Q: The target is a Burkholderiales phosphate/phosphite/phosphonate ABC transporter substrate-binding protein: MVGFRRPNGNVLSGDQNLSLPNGNVRRRLLTAGVAAVGARVAPAWSREADQATLRIGTTAVFLDNQLQLLDIWRADLQATLGQAVQFVQRRSYREIVELLLRGHIDAAWICGYPYVLNSNQLRLVAVPQYKGAPLYCSYLIVPDSDQKTKAITRLEDKVFAYSDPLSNSGFLIPRTELLARHEDPSTFFRKSFFTFAHRKVVQAVAAGLADGGAVDSYVWDTIIAQFPAWASGARKVWQSPEYGFPPLVARKEMPASTFDALNAALLQMHERNDGRMILGRLALDRFVNGTDSLYDGIRKLNQTAGASTLAAEADSMSAK

The starting minibinder is: MKEFASVEDAIEFYAEHSGDEDAKDLIYKYQEGSEEETKEVFKELREFLRETDDDILEKLFSE

Predicted complex (target, then binder):
């Protein structure tokens, strides 16, 4: 799963500009493309324009040049597909999944956990290959001052940072690691919180706000390679088994011709100069086809955790 | 309370217990602030997040 920050403000298309998780404040996130919004919530009036523009949901990546990279990628996809393309970024996986399932975006790059939860309504378009395989894992990180912790069980009664409630690497894995060791994740830590970005988990641990945190291995490795100052003060101490890399998915309602074109455009990125440059900046080898079974490990984690138990915990944490 | 839904929720809870009216300012610093401003917010939260419920109740009832 790629570590994310919220995108720029979006093209106005009625209610679809629901980048409302404000908190205020994120960096401006990329939105581009042709606005086809003339009216509030008049969905029938804009269908041709919406069908002509392919909208792809993403969560923010932790790079200063992320907006430029997304615009370069948008332009490459648009040129390759012969169809207008717009990236739509949001802070949380829940927001992206809601837009996707409601048909406000056509495809999304998401974690495997929300894919597993919604796989009866989604299709796998393509999976990134990272360091030779379409796989990644969860890293446990701690402050540099902690020279003793080697496993999450050593963080009893400490402060822990999660990324997103729908993150495999930043939530599901650390919770199921505790459950497998007969610990109750709802009581194990002194305090915990969600940052809604893997980069912010790294920041919280590096600055000593959290005593440990769980992050996407791809995001951690990319930060170390490209922005080492962001991880100064944190170190990796443990990693999980491997799981299917965060996929690009589409609604099942996507027309077959559009699906096939998007699939082919992604699979062929490594065969063209602009595609190789984009893949290099994303720190990915290429896109490959995926199968649903690639995500069976995440299904098993979800079954172990009990979906209703995690939902009850999320509801409890949202109640004020 | 052991699990916060967000850092912003933790900041709000901190502000209520500190008697500090600056929750919105702290949230803004966390979300939009410089690296130094973010570190200042984290410094204020760090001790609070390590307090137990008993510690918090003791402070509320003591002079």
């Amino acid at each position: 799963m790629v570590g994310f920050r919220r995108p720029n403000g979006n093209v106005l298309s009625g209610d679809q500009n629901l980048s409302l998780p404000n908190g205020n404040v994120r960096r401006r996130l990329l939105t581009a493309g042709v606005a086809a919004v003339g009216a509030r919530v008049a969905p029938a009036w804009s269908r041709e324009a919406d069908q002509a523009t392919l909208r792809i949901g993403t969560t923010a990546v932790f790079l200063d040049n992320q907006l430029q990279l997304l615009d370069i990628w948008r332009a490459d996809l648009q040129a390759t597909l012969g169809q207008a393309v717009q990236f739509v970024q949001r802070r949380s996986y829940r927001e992206i999944v809601e837009l996707l399932l409601r048909g406000h975006i056509d495809a999304a790059w998401i974690c495997g956990y929300p894919y597993v939860l919604n796989s009866n309504q989604l299709r796998l378009v393509a999976v990134p290959q990272y360091k030779g395989a379409p796989l990644y894992c969860s890293y446990l990180i701690v402050p540099d001052s902690d020279q003793k912790t080697k496993a999450i069980t050593r963080l009893e009664d400490k402060v822990f940072a999660y990324s997103d409630p729908l993150s495999n690497s930043g939530f599901l894995i650390p919770r199921t690691e505790l459950l497998a060791r007969h610990e109750d994740p709802s009581t194990f830590f002194r305090k915990s919180f969600f940052t809604f970005a893997h980069r912010k988990v790294v920041q919280a641990v590096a600055a000593g706000l959290a005593d440990g945190g769980a992050v996407d291995s791809y995001v951690w490795d990319t930060i170390i390679a490209q922005f080492p100052a962001w991880a100064s003060g944190a170190r990796k101490v443990w990693q999980s088994p491997e799981y299917g890399f965060p996929p690009l998915v589409a609604r099942k309602e996507m027309p077959a011709s559009t699906f096939d074109a998007l699939n082919a455009a992604l699979l062929q990125m490594h065969e063209r100069n602009d595609g190789r440059m984009i893949l290099g900046r994303l720190a990915l080898d290429r896109f490959v086809n995926g199968t649903d079974s690639l995500y069976d490990g995440i299904r098993k984690l979800n079954q172990t955790a009990g979906a209703s138990t995690l939902a009850a915990e999320a509801d409890s944490m949202s109640a004020k | 309370m052991k699990e916060f839904a967000s850092v912003e929720d933790a900041i709000e809870f901190y502000a209520e217990h500190s008697g500090d009216e600056d929750a919105k300012d702290l949230i803004y610093k966390y979300q939009e602030g410089s690296e130094e401003e973010t570190k200042e917010v984290f410094k204020e939260l760090r001790e609070f997040l390590r307090e137990t419920d008993d510690d918090i109740l003791e402070k509320l009832f003591s002079e």

A: Every structure and effect here is computed, by comparing predicted interfaces, rather than measured.

Q: The first step is A5N/A10I. In the binder, loop residue Ala5 touches target Met317, while Ala10 in helix 1 has no steady partner. What happens?

A: The pair is expected to enhance affinity and becomes the template. The binder shifts, Asn5 grazes target Phe194 and Phe196, and Ile10 reaches target Phe193. Covering that ring with a larger hydrophobic side chain may help, though neither change is tested alone.

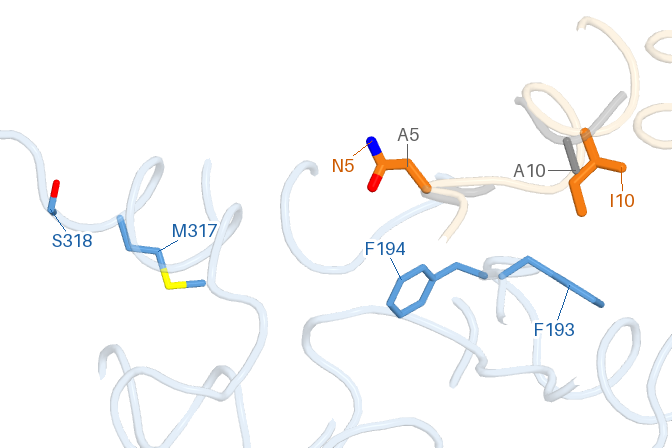
A5N/A10I near target Phe193 and Phe194, with old side chains gray, new ones orange and target residues blue. In every panel, a dashed line is a polar contact in that particular model; the text counts only contacts that most of the models share.

Q: What about K2H/T38Q? Lys2 pairs backbones with target Ser192; Thr38 in helix 3 brushes target Lys200 and Gln203.

A: These are expected to reduce affinity. His2 keeps the pairing and Gln38 hydrogen-bonds to target Arg199 and Gln203, but binder Leu49 and Arg50 leave target Val159, perhaps outweighing the gains.

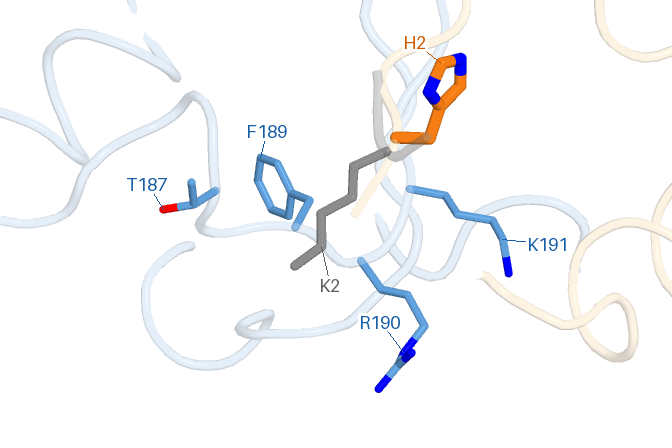
K2H beside target Thr187, Arg190 and Lys191.

Q: And E8D/E35D/R50K? Glu8 forms a salt bridge with target Arg91, and Glu35 touches target Trp230. Arg50, in helix 3, bridges to target Asp211 and hydrogen-bonds to the target's Gly208 and Leu209 backbone.

A: Affinity is expected to fall. Asp8 keeps its bridge, but the binder moves, Asp35 nears the like-charged target Asp64, and Lys50 holds nothing steadily. Lysine may be unable to reproduce arginine's hydrogen bonds.

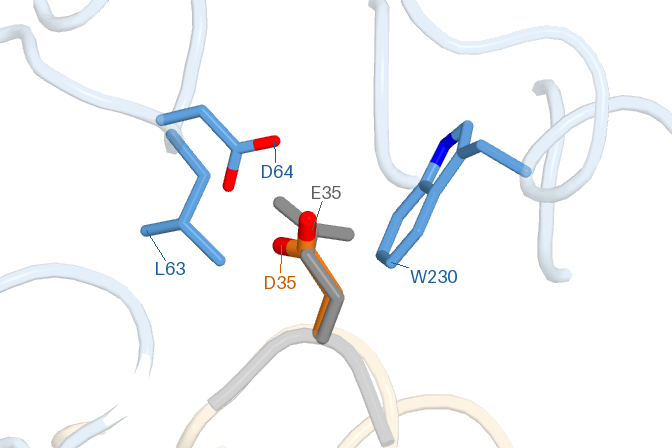
E35D near target Asp64 and Trp230, with the old binder overlaid on the new pose.

Q: Next is K43M/R46Q/R50M/L57V. Lys43 skims target Ala207, Arg46 hydrogen-bonds to target Gly208's backbone, Arg50 has its polar network, and Leu57 grazes target Lys191.

A: The set is expected to reduce affinity. Met43 and Gln46 stay near the target, but Met50 and Val57 disengage as the pose shifts. Methionine cannot donate side-chain hydrogen bonds, which plausibly contributes.

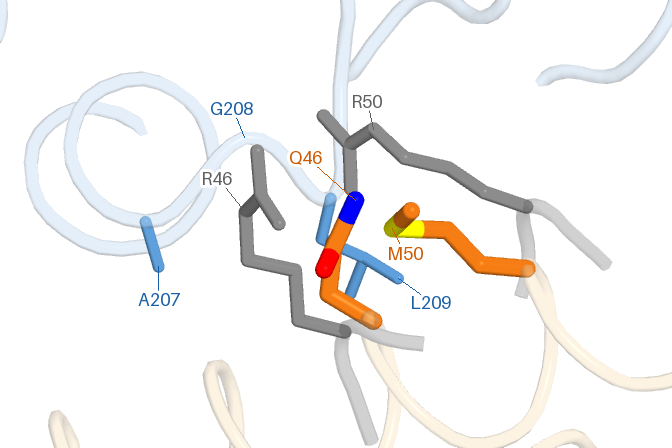
R50M/R46Q near target Gly208 and Leu209, with the old binder overlaid on the new pose.

Q: How does E3S/R46N fare? Glu3 forms a salt bridge with target Arg175, and Arg46 bonds to target Gly208.

A: It is expected to reduce affinity sharply. Both links vanish, Asn46 rests against target Leu209, and binder Leu49 slips off target Val159 and Phe193. The shorter, neutral side chains probably anchor the binder less well.

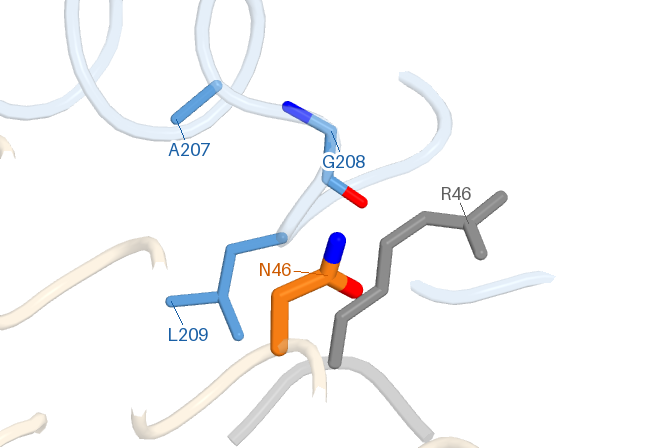
R46N beside target Ala207, Gly208 and Leu209.

Q: Consider E3S/V7I/E8R/R46F. Besides the links from Glu3, Glu8 and Arg46, this involves Val7, which lies against target Phe193 and Thr195 and pairs backbones with target Phe194.

A: A large drop in affinity is expected, and the binder cannot be placed reliably. Removing both acids that face target arginines may contribute.

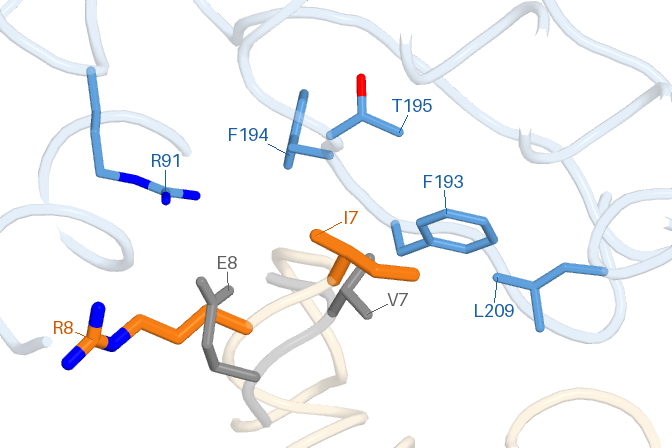
V7I/E8R near target Arg91, Phe193 and Thr195.

Q: What of F4Y/E8R? Phe4 touches target Lys191 and Phe193 and pairs backbones with target Ser192; Glu8 bridges to target Arg91.

A: This is expected to reduce affinity. Tyr4 moves to target Tyr162, Phe171 and Arg175, while Arg8 turns to target Lys320. The lost salt bridge and Ser192 pairing may cost more than these contacts return.

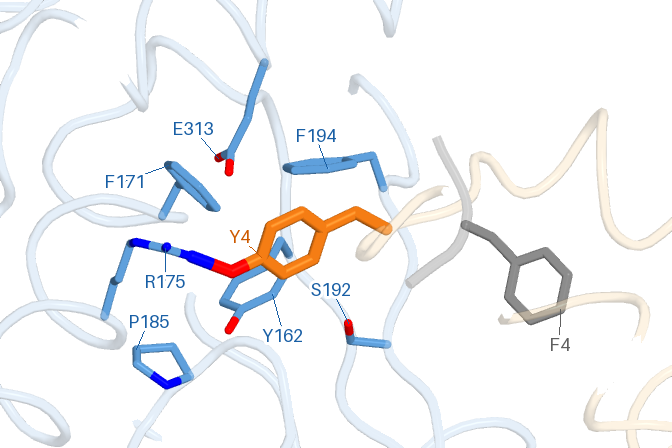
F4Y among target Tyr162, Phe171, Arg175 and Phe194.

Q: Take F4L/L45M/R50Y/L57I. Phe4 sits on target Phe193, Arg50 bridges to target Asp211, and Leu45 and Leu57 lightly touch target Leu209 and Lys191, respectively.

A: Affinity is expected to fall steeply. Tyr50 hydrogen-bonds to Asp211, but its predecessor's backbone links are gone. Leu4 relocates and binder Leu49 leaves target Val159 and Phe193, which likely outweighs the closer contacts of Met45 and Ile57.

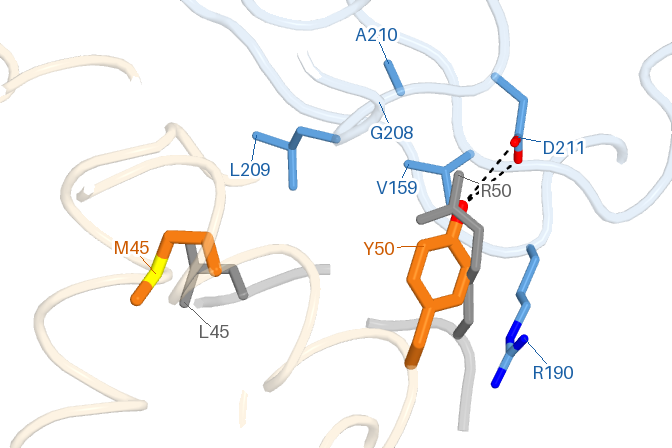
R50Y/L45M near target Val159, Leu209 and Asp211.

Q: And L45F/D54S? Leu45 grazes target Leu209, while Asp54 in helix 4 forms a salt bridge with target Lys191.

A: The pair is expected to reduce affinity greatly. Phe45 leans on Leu209, Ser54 finds no steady partner, and the binder loses its pairing with target Ser192. Either added bulk or lost charge could displace it.

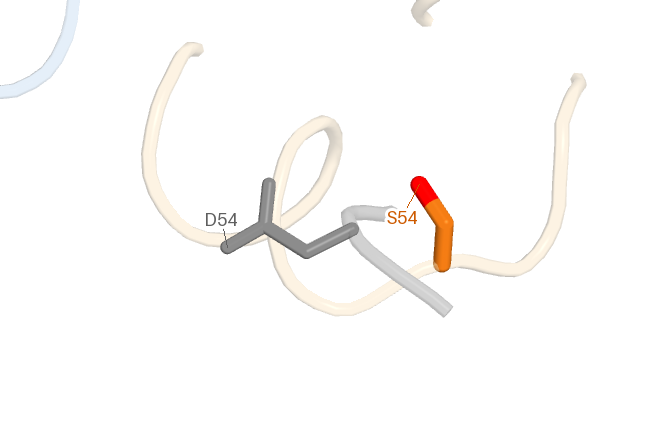
D54S, with the old binder overlaid on the new pose and no target residue close enough to draw.

Q: Now D9E/E35D/K39T/R50H. Asp9 has no steady partner, Glu35 touches target Trp230, Lys39 skims target Ala207, and Arg50 links to target Val159, Arg190, Gly208, Leu209 and Asp211.

A: These are expected to enhance affinity and carry forward into the template. His50 gives up the Asp211 bridge but keeps the other links, while Glu9 and Thr39 touch little. Asp35 gains a salt bridge with target Arg199 and a hydrogen bond to target Gln203. That may help, but E35D faced a like charge earlier, so its value seems to depend on the pose.

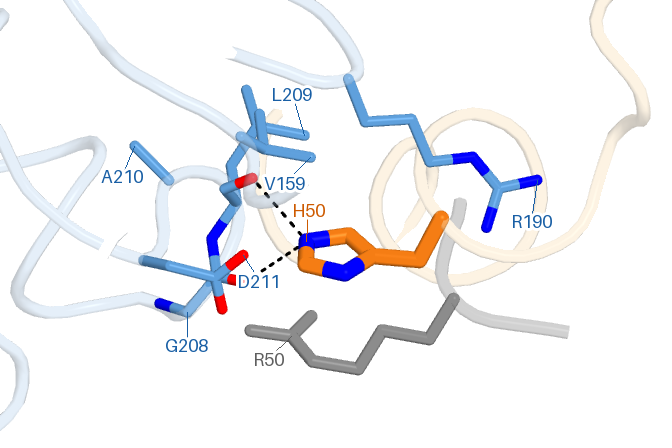
R50H near target Val159, Arg190, Gly208 and Leu209.

Q: What does M1W/N5L/T38H do? Met1 brushes target Lys191, Asn5 now touches target Lys320, and Thr38 meets target Gln203.

A: It is expected to reduce affinity considerably. Trp1 rests on Lys191 and His38 bonds to Gln203, but Leu5 takes over the target Ser192 pairing from binder Lys2 and Phe4. The N-terminal segment seems to slip into a less favorable register.

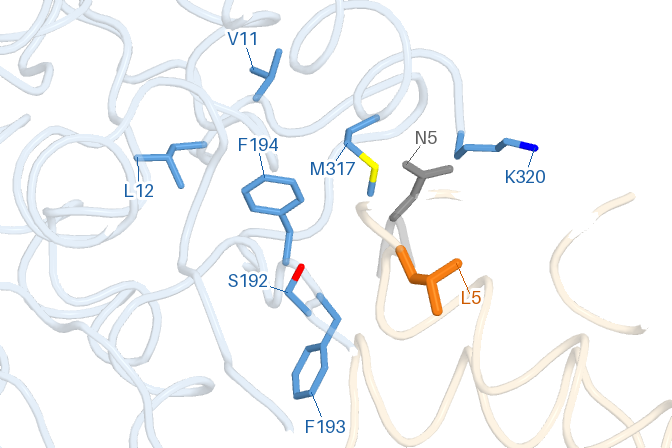
N5L beside target Ser192, Phe193 and Phe194.

Q: How about V7D/E8H/I10L/Y30K? Val7 and Ile10 cover target Phe193, Glu8 bridges to target Arg91, and Tyr30 in helix 2 hydrogen-bonds to target Thr195 and Lys200.

A: Much weaker affinity is expected, with no dependable binding position. A charged Asp7 would suit that hydrophobic patch poorly, though any of the changes could contribute.

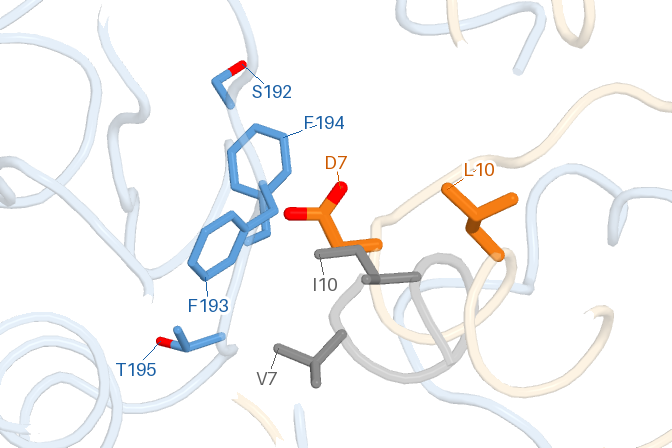
V7D/I10L near target Phe193 and Thr195, with the variant overlaid on the earlier pose.

Q: And N5I/V7Y/I10F? Asn5 touches target Lys320; Val7 and Ile10 lie against target Phe193.

A: Together they are expected to reduce affinity substantially. All the new side chains reach Phe193, but the binder shifts and loses its pairing with target Ser192. Crowding is a possible cause.

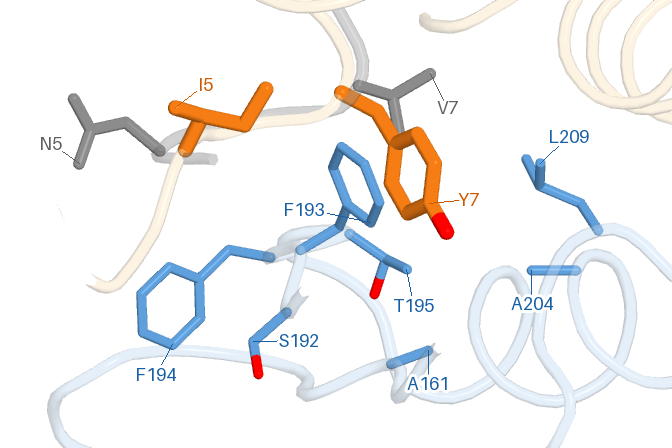
V7Y/N5I around target Phe193, Phe194 and Leu209.

Q: What follows from E3D/N5I/S6F? Glu3 bridges to target Arg175, Asn5 meets target Lys320, and Ser6 skims target Arg91, Phe194 and Phe196.

A: Affinity is expected to drop markedly. Asp3 keeps the bridge and Phe6 contacts both target phenylalanines, but Ile5 displaces binder Lys2 and Phe4 from target Ser192. As with Leu5, a hydrophobic residue here may favor a shifted register.

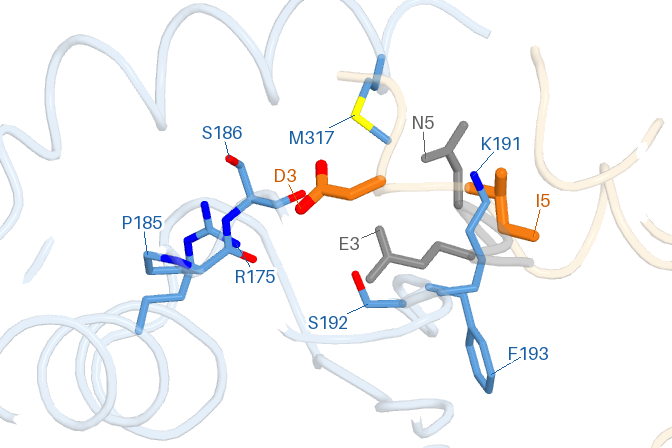
E3D/N5I near target Arg175, Ser192 and Phe193, with the old binder overlaid on the new pose.

Q: Next is G19K/E32D/T52I. Gly19 and Asp32's predecessor, Glu32, have no steady partners; loop residue Thr52 hydrogen-bonds through its backbone to target Arg190 and Lys191.

A: The set is expected to enhance affinity and becomes the template. Lys19 and Asp32 make no steady contact, and Ile52 only grazes Lys191. Binder Lys2 and Asp35 gain target Thr187 and Trp230, respectively, but the contacts offer no clear explanation.

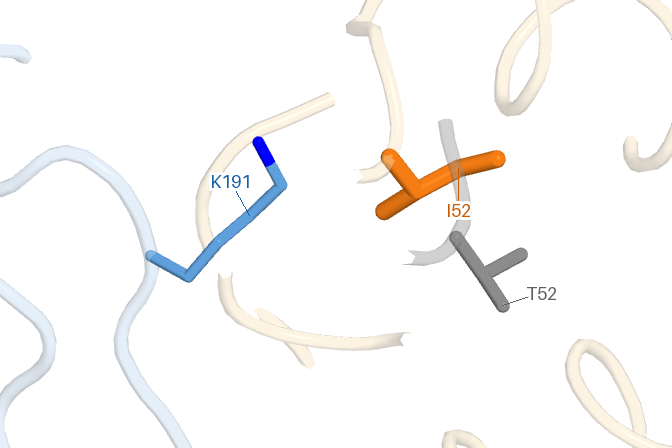
T52I beside target Lys191.

Q: What about K2R/V7P/I10Y/E51D? Lys2 and Val7 pair backbones with target Ser192 and Phe194, Ile10 touches target Phe193, and Glu51 has no steady partner.

A: This is expected to reduce affinity severely, leaving the binder's placement uncertain. Proline lacks a backbone NH, so Pro7 could break the Phe194 pairing.

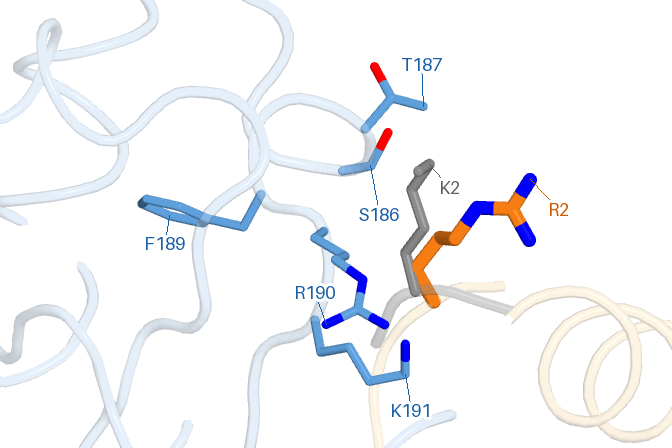
K2R near target Thr187, Arg190 and Lys191.

Q: Which design comes out best?

A: The one carrying A5N/D9E/A10I/G19K/E32D/E35D/K39T/R50H/T52I, expected to enhance affinity greatly over the start, with a confidently predicted interface: MKEFNSVEEIIEFYAEHSKDEDAKDLIYKYQDGSDEETTEVFKELREFLHEIDDDILEKLFSE

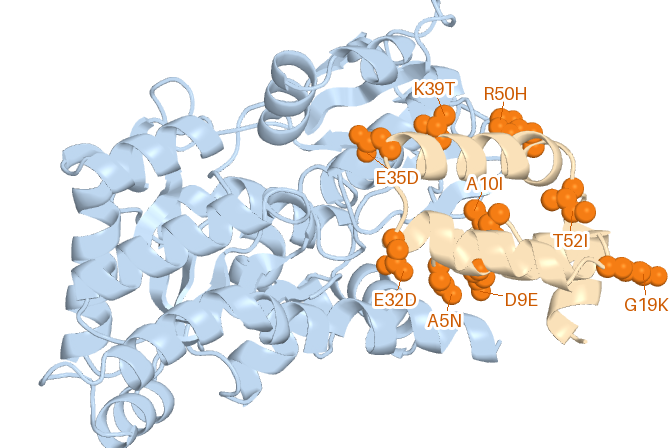
The final complex, with the target pale blue, the binder pale orange and changed side chains as orange spheres.

Q: What does this target want from a binder?

A: The predictions favor backbone pairing along the target's Ser192–Phe194 strand through binder Lys2, Phe4 and Val7. They favor hydrophobic cover for target Phe193, Val159 and Leu209, shared among binder Phe4, Val7, Ile10, Phe42 and Leu49, with moderately sized aliphatic side chains at 7 and 10.

Around that patch, they favor acids at binder positions 3, 8, 35 and 54, facing target Arg175, Arg91, Arg199 and Lys191. Binder Tyr30, Arg46 and His50 supply hydrogen bonds to the target's backbone.

The predictions disfavor designs that remove those acids, make position 5 large and hydrophobic, put charge, proline or an aromatic ring at 7, or lose the backbone links at 50. Since changes come in groups, these preferences are inferences, but new contacts repeatedly fail to compensate for a disturbed strand pairing.